# Fitting a helical minibinder to a cold-shock protein

The binder in this study covers a patch of strands, loops and a short helix on a cold-shock protein from Alphaproteobacteria. Exposed aromatic rings lie at one end of the patch, aliphatic side chains lie at the other, and charged residues dot the rim.

Target sequence: MSEYDTQRGAVESVEVRGTVKWFNVVKGYGFLTPEDGSPDVFLHLTVLRMAGYERLSPGATVACEAVRGAKGMQVLRVTEVDVSTAEPEPEPPHRDRSDPGDEPSGPSTDFLPGTVKWFNPNKGYGFVCPNEGEGDIFVHMVTLRRSGLSALITGQSVEVRVADGNKGRQATEIKLL

Starting binder, 76 residues: SGYERERRREQRRLAAFLLEIFKRWKARLKQAKSEGERRETRRLLKMFIRNFMRYFKRVGNKEKYRFYKREYEKLQ

Folding the sequences together gives this model.
Amino acid sequence: MSEYDTQRGAVESVEVRGTVKWFNVVKGYGFLTPEDGSPDVFLHLTVLRMAGYERLSPGATVACEAVRGAKGMQVLRVTEVDVSTAEPEPEPPHRDRSDPGDEPSGPSTDFLPGTVKWFNPNKGYGFVCPNEGEGDIFVHMVTLRRSGLSALITGQSVEVRVADGNKGRQATEIKLL
Amino acid sequence: SGYERERRREQRRLAAFLLEIFKRWKARLKQAKSEGERRETRRLLKMFIRNFMRYFKRVGNKEKYRFYKREYEKLQ
Repeated sequence: MSEYDTQRGAVESVEVRGTVKWFNVVKGYGFLTPEDGSPDVFLHLTVLRMAGYERLSPGATVACEAVRGAKGMQVLRVTEVDVSTAEPEPEPPHRDRSDPGDEPSGPSTDFLPGTVKWFNPNKGYGFVCPNEGEGDIFVHMVTLRRSGLSALITGQSVEVRVADGNKGRQATEIKLL
Repeated sequence: SGYERERRREQRRLAAFLLEIFKRWKARLKQAKSEGERRETRRLLKMFIRNFMRYFKRVGNKEKYRFYKREYEKLQ
């Protein structure tokens, strides 16, 4: 057993246990909230992939090695993921791609920036991740066609107007950046 | 636009985070105390670099993609 544990205070990693605050698969990063109340810890998708995960749900518990970088604490290596503490994934709304009368009932926002999470033209819908990492915005193909678009590509930068819909926030208008 | 400028700034910040991770794993490889540790650390570093290349290819950063491709080839 080595005395090199004393190197942790200068440039070495520290062990952190926390919960996923949010993780944006399209932007490729997220943050953990440590259990001890320390500032959030940055986690990049490439580091998560080393542990075998492609995504994390908010509330999942993560054990990791973290280091202090120039921009704050960041995960060097994920050592354990416990998804049993994660918040449930929202279900997609039941879709009816030819139901234009099902407009959301609330007023639309101004355009908000986001990134396409995925869009499946066979299913006729997809999701946009807002740049702040809050909940996904549902996008129906009808909205794309109304906005003059036929498809979205994962990772594409967009702006969306959003209104409340049956199963959460829905895009009412979308344009490419 | 303002949004495009912000996104480019964010991408530069993310590239810096990945560079720090890369440098930390390179340092661990250099400091490995046994042949077994060195072999495993080299394997992990190569996996990190491949993931970084995939990320930079996806976001269209050819400069960083080429940088990590050269680093990967050095470890072969």

Two binder helices meet this surface. Each mutant is built from the best design so far, the incumbent, and compared with it. All structures and binding changes here are computed predictions, not experimental observations.

## The second helix and the aliphatic patch

Problem: Binder R58, on the second helix, has no steady contact with the target. What does R58L do?

Solution: Predicted binding is reduced, and the mutant cannot be placed reliably on the target. The contacts do not explain the loss, and R58 stays.

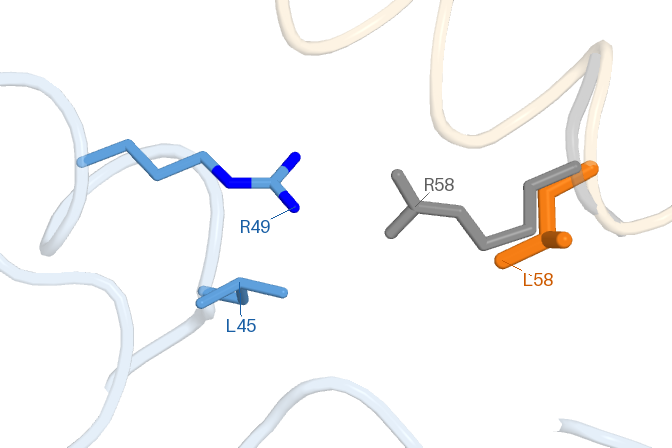
R58L is overlaid on the earlier pose near target L45 and R49, with the old side chain gray, the new one orange and target residues blue. Each close-up shows one of several predicted models, with close polar atoms joined by dashes; the description keeps to bonds found in a majority of the models.

Problem: On the same helix, F52 rests against target T46. How does F52Y, which adds a hydroxyl, fare?

Solution: Predicted affinity decreases sharply, so F52 remains. No dependable pose emerges, perhaps because the longer, more polar side chain does not fit here.

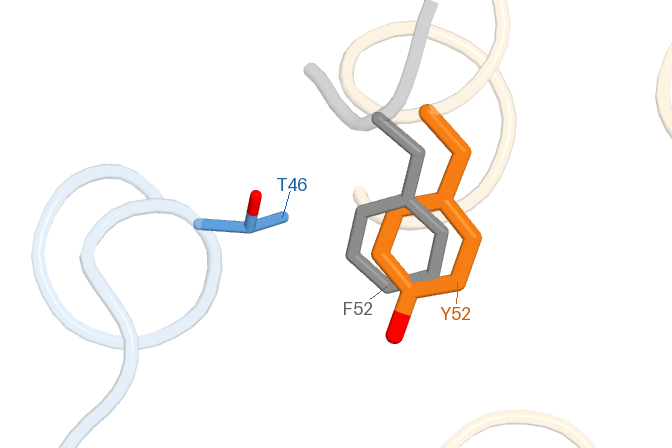
F52Y is shown beside target T46.

Problem: W25, on the binder's first helix, lies against target L76 and R77. What follows from W25I?

Solution: Predicted binding is much weaker, and the starting design remains the incumbent. The mutant's placement is uncertain, but isoleucine probably cannot span the surface that tryptophan's broad ring covers.

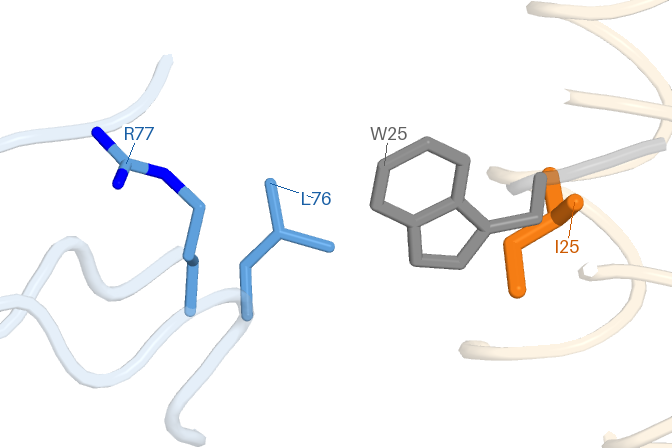
W25I appears with target L76 and R77.

## The aromatic face

Problem: Binder L14, on the first helix, touches the rings of target Y29 and F42. What is the effect of L14V?

Solution: Predicted binding is improved, making this mutant the incumbent. V14 keeps only the Y29 contact, and the binder shifts. Its F17 and E20 gain contacts with target Q74, its R24 hydrogen-bonds to the backbone of target E12, and its Y55 leaves target H44. A shorter side chain may let the helix settle more comfortably.

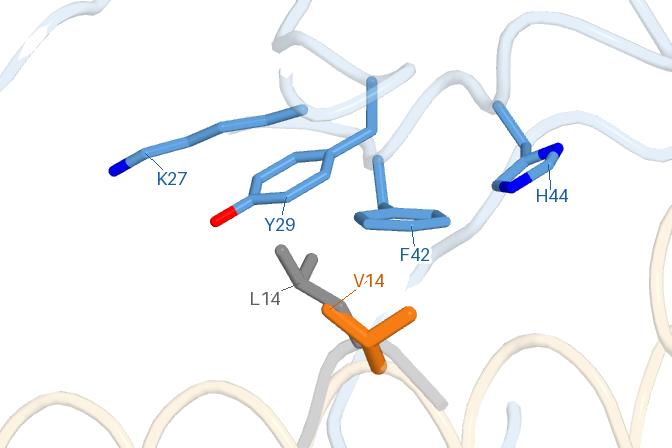
L14V is shown among target K27, Y29, F42 and H44.

Problem: Binder V14 touches target Y29, while E20, farther along the helix, sits against target G69 and Q74. What happens with V14L+E20Y?

Solution: The pair is predicted to diminish binding greatly, and neither replacement is kept. No reliable pose is found. Restoring leucine undoes the previous gain, and a bulky tyrosine may add to the damage, although E20Y is not tested alone.

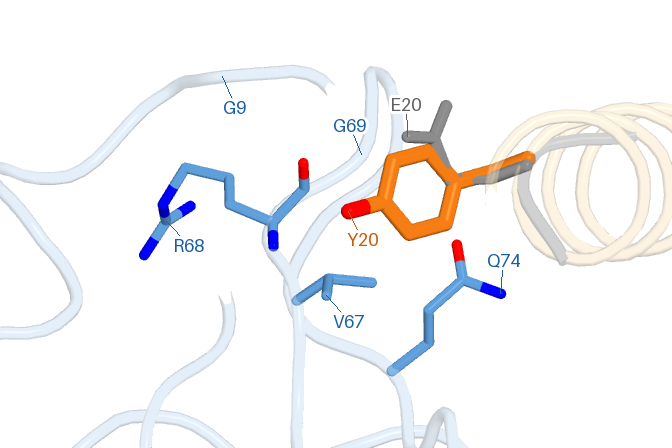
E20Y is overlaid on the earlier pose near target V67, G69 and Q74.

Problem: V14F puts a ring where the binder's valine meets target Y29. How does it compare?

Solution: Predicted affinity decreases steeply, so V14 stays. The complex has no well-defined arrangement. Valine outperforms both leucine and phenylalanine, which suggests that space here is limited.

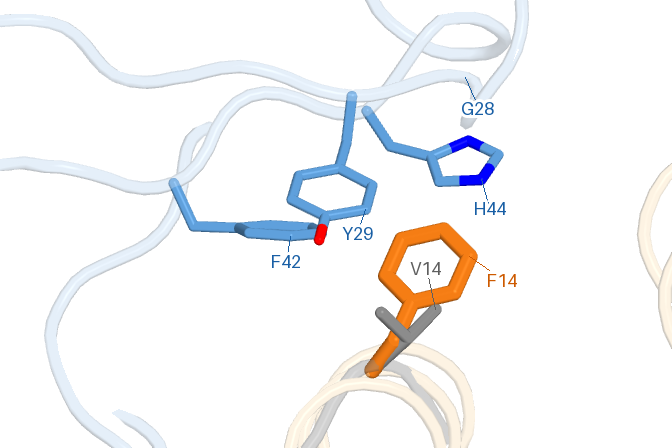
V14F is overlaid on the earlier pose beside target Y29, F42 and H44.

Problem: One turn along, binder F17 contacts target F42, K71 and Q74. What does F17I change?

Solution: Predicted binding is much stronger, and I17 joins V14 in the incumbent. Isoleucine still touches target F42 and Q74 but releases K71. Binder E20 gains hydrogen bonds to target Q74 and the A70 backbone, and binder N51 gains one to the target T46 backbone, while a few other contacts lapse. The compact side chain plausibly lets these polar groups line up.

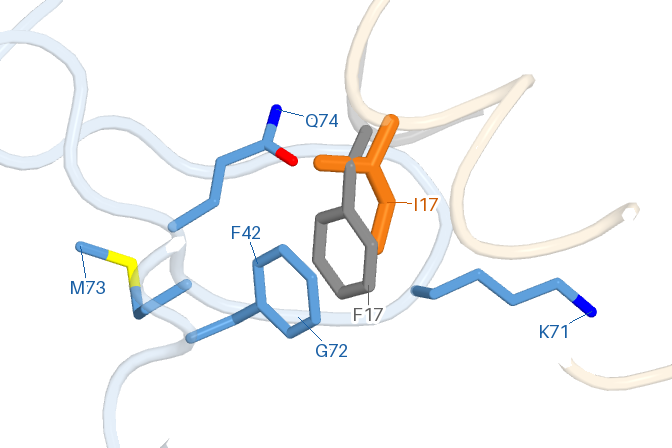
F17I appears with target F42, K71 and Q74.

## The polar rim

Problem: R28, on the binder's first helix, forms a salt bridge with target E65 but also lies near the positive target R77. What comes of reversing its charge with R28D?

Solution: Predicted binding is greatly reduced, and the incumbent stands. D28 finds no steady partner, binder R24 rearranges, and binder N51 loses its hydrogen bond. Aspartate cannot pair with E65 and is probably too short to benefit from R77.

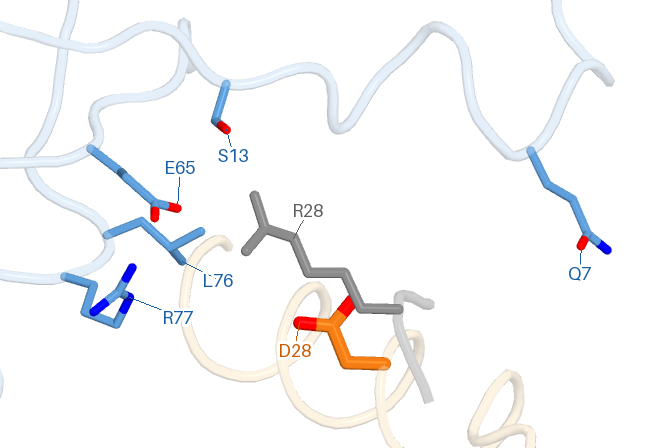
R28D is shown with target S13, E65, L76 and R77.

Problem: What about R28L, which puts a neutral side chain in place of the arginine near target E65 and R77?

Solution: Predicted affinity again decreases sharply, so R28 is retained. This mutant has no trustworthy pose. Both replacements suggest that the salt bridge is worth more than relief from the neighboring positive charge.

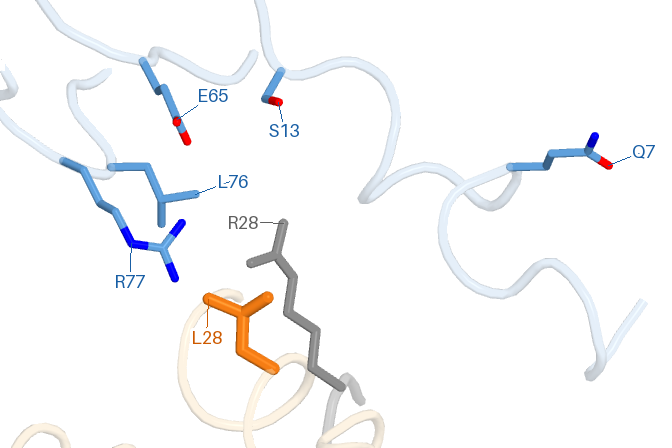
R28L is shown near target E65, L76 and R77.

Problem: Binder E20 touches target G69 and hydrogen-bonds to target Q74 and the A70 backbone. How does E20S perform?

Solution: Predicted binding is far weaker, and E20 stays. Serine preserves only the bond to Q74, so glutamate's reach to the loop appears to matter.

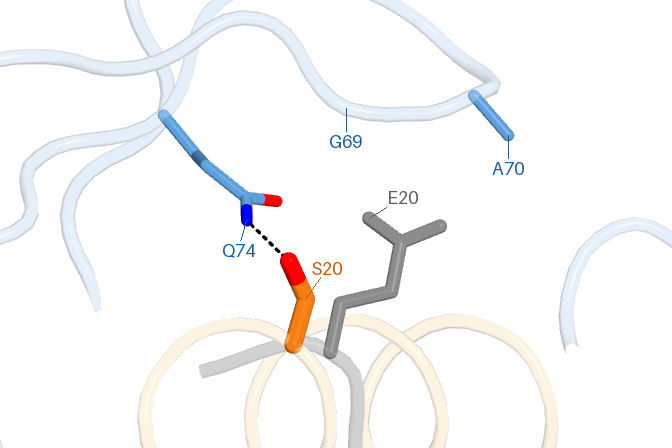
E20S appears beside target G69, A70 and Q74.

## Around the central strands

Problem: In the incumbent, second-helix Y55 leans on target H44 and T46. What does Y55T do?

Solution: It is predicted to diminish binding substantially and is dropped. Threonine only grazes those residues. Some packing appears elsewhere, but binder N51 and R58 lose hydrogen bonds to the target backbone. The ring likely helps seat this helix.

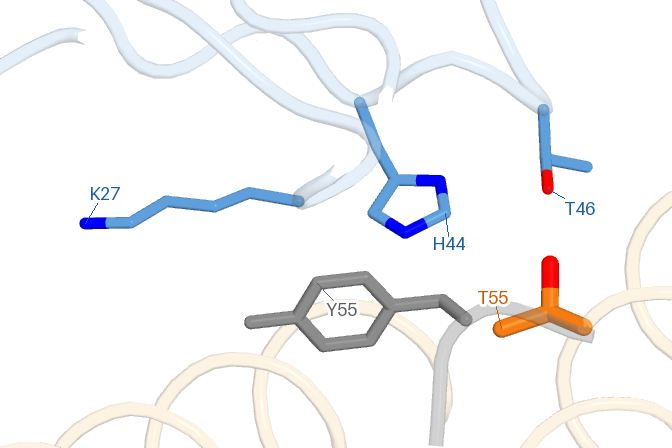
Y55T is shown with target K27, H44 and T46.

Problem: Binder I17 nestles against target F42 and Q74. What is the result of I17W?

Solution: Predicted binding is much weaker, leaving I17 in place. Tryptophan keeps both partners and adds target F31 and K71, yet binder N51 loses its hydrogen bond. Like phenylalanine, it may hold the binder in a less favorable position despite touching more of the target.

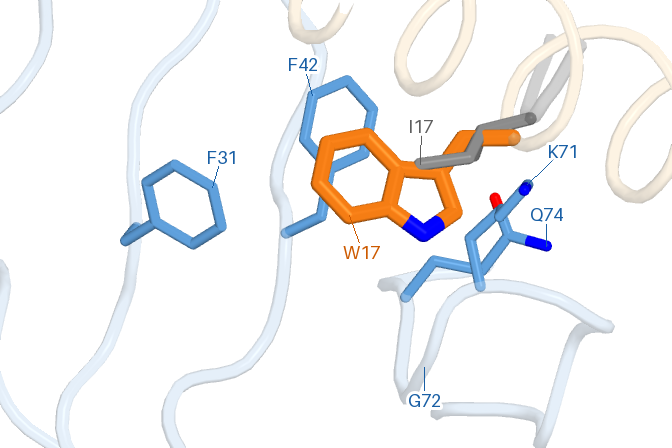
I17W appears among target F31, F42, K71 and Q74.

## The flanks of the interface

Problem: Near the binder's N-terminus, Y3 contacts target P113 and E159. How does Y3W fare?

Solution: Predicted affinity decreases, and Y3 is kept. W3 makes no lasting contact, possibly because its larger ring does not fit the same niche.

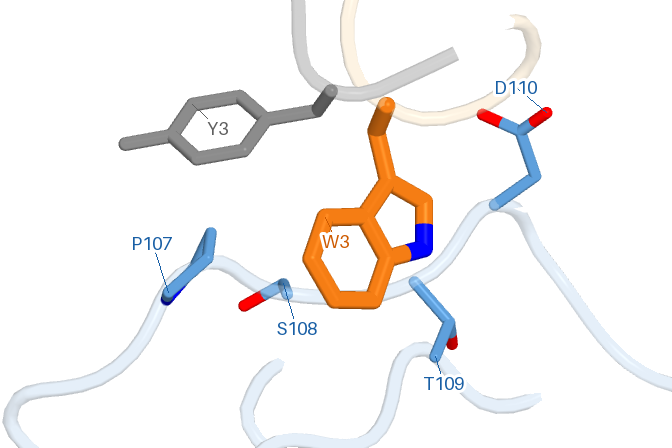
Y3W is shown near target P107, S108, T109 and D110, with the old binder overlaid on the new pose.

Problem: Binder R24 touches target V67 and hydrogen-bonds to the target R68 backbone, while binder F52 meets target T46. What happens with R24V+F52T?

Solution: Together they are predicted to boost binding, and both enter the incumbent. V24 sits against target V67 and L76, while T52 only brushes T46. Binder I21 now reaches target V47, and binder W25 reaches target M50. Closer hydrophobic packing may explain the gain, but neither replacement can be credited alone.

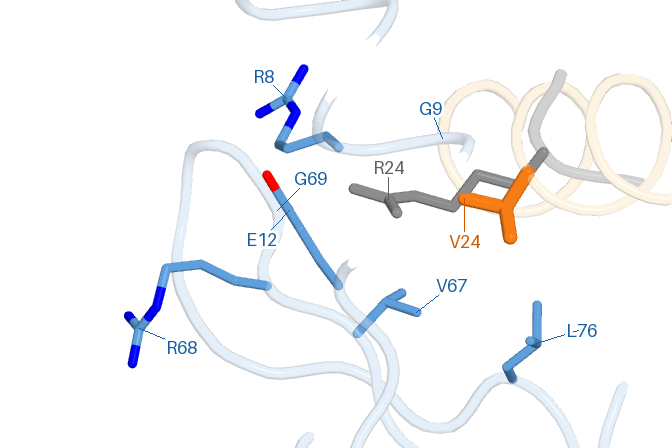
R24V is shown with target V67, R68 and L76.

Problem: Binder R58 now hydrogen-bonds to the backbone of target V26. What does removing its side chain with R58G do?

Solution: Predicted binding is essentially unchanged, so the incumbent keeps R58. Glycine has no steady contact, suggesting that the bond contributes little. The earlier R58L loss may reflect leucine itself or the different background.

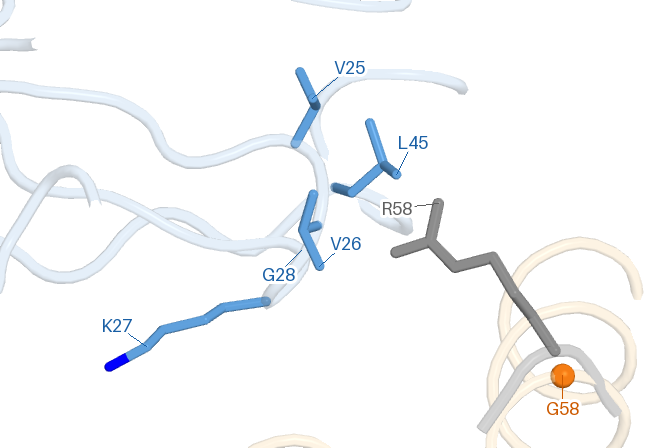
R58G appears near target V25, V26 and K27.

## The whole interface

The best design carries L14V+F17I+R24V+F52T. Its predicted binding is much stronger than that of the starting design, and its interface is modelled with confidence.

Final sequence: SGYERERRREQRRVAAILLEIFKVWKARLKQAKSEGERRETRRLLKMFIRNTMRYFKRVGNKEKYRFYKREYEKLQ

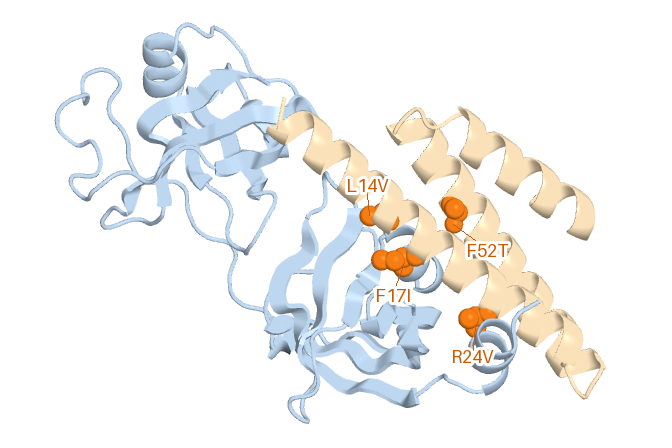
The final complex shows the target in pale blue, the binder in pale orange and side chains that differ from the start as orange spheres.

The predictions favor compact, branched hydrophobic residues facing the target's aromatic rings: valine at binder position 14 and isoleucine at 17. They also favor valine at 24 with threonine at 52, tested only as a pair. Rings are preferred elsewhere, with binder W25 over target M50, L76 and R77, binder Y55 over target H44 and T46, and binder Y3 by target P113. Long charged side chains suit the rim, where binder E20 reaches target A70 and Q74 and binder R28 pairs with target E65.

On the binder, the predictions argue against aromatic bulk at 14 or 17, shorter side chains at 20, 25 or 55, and loss of the positive charge at 28. They also disfavor tryptophan at 3, tyrosine at 52 and leucine at 58.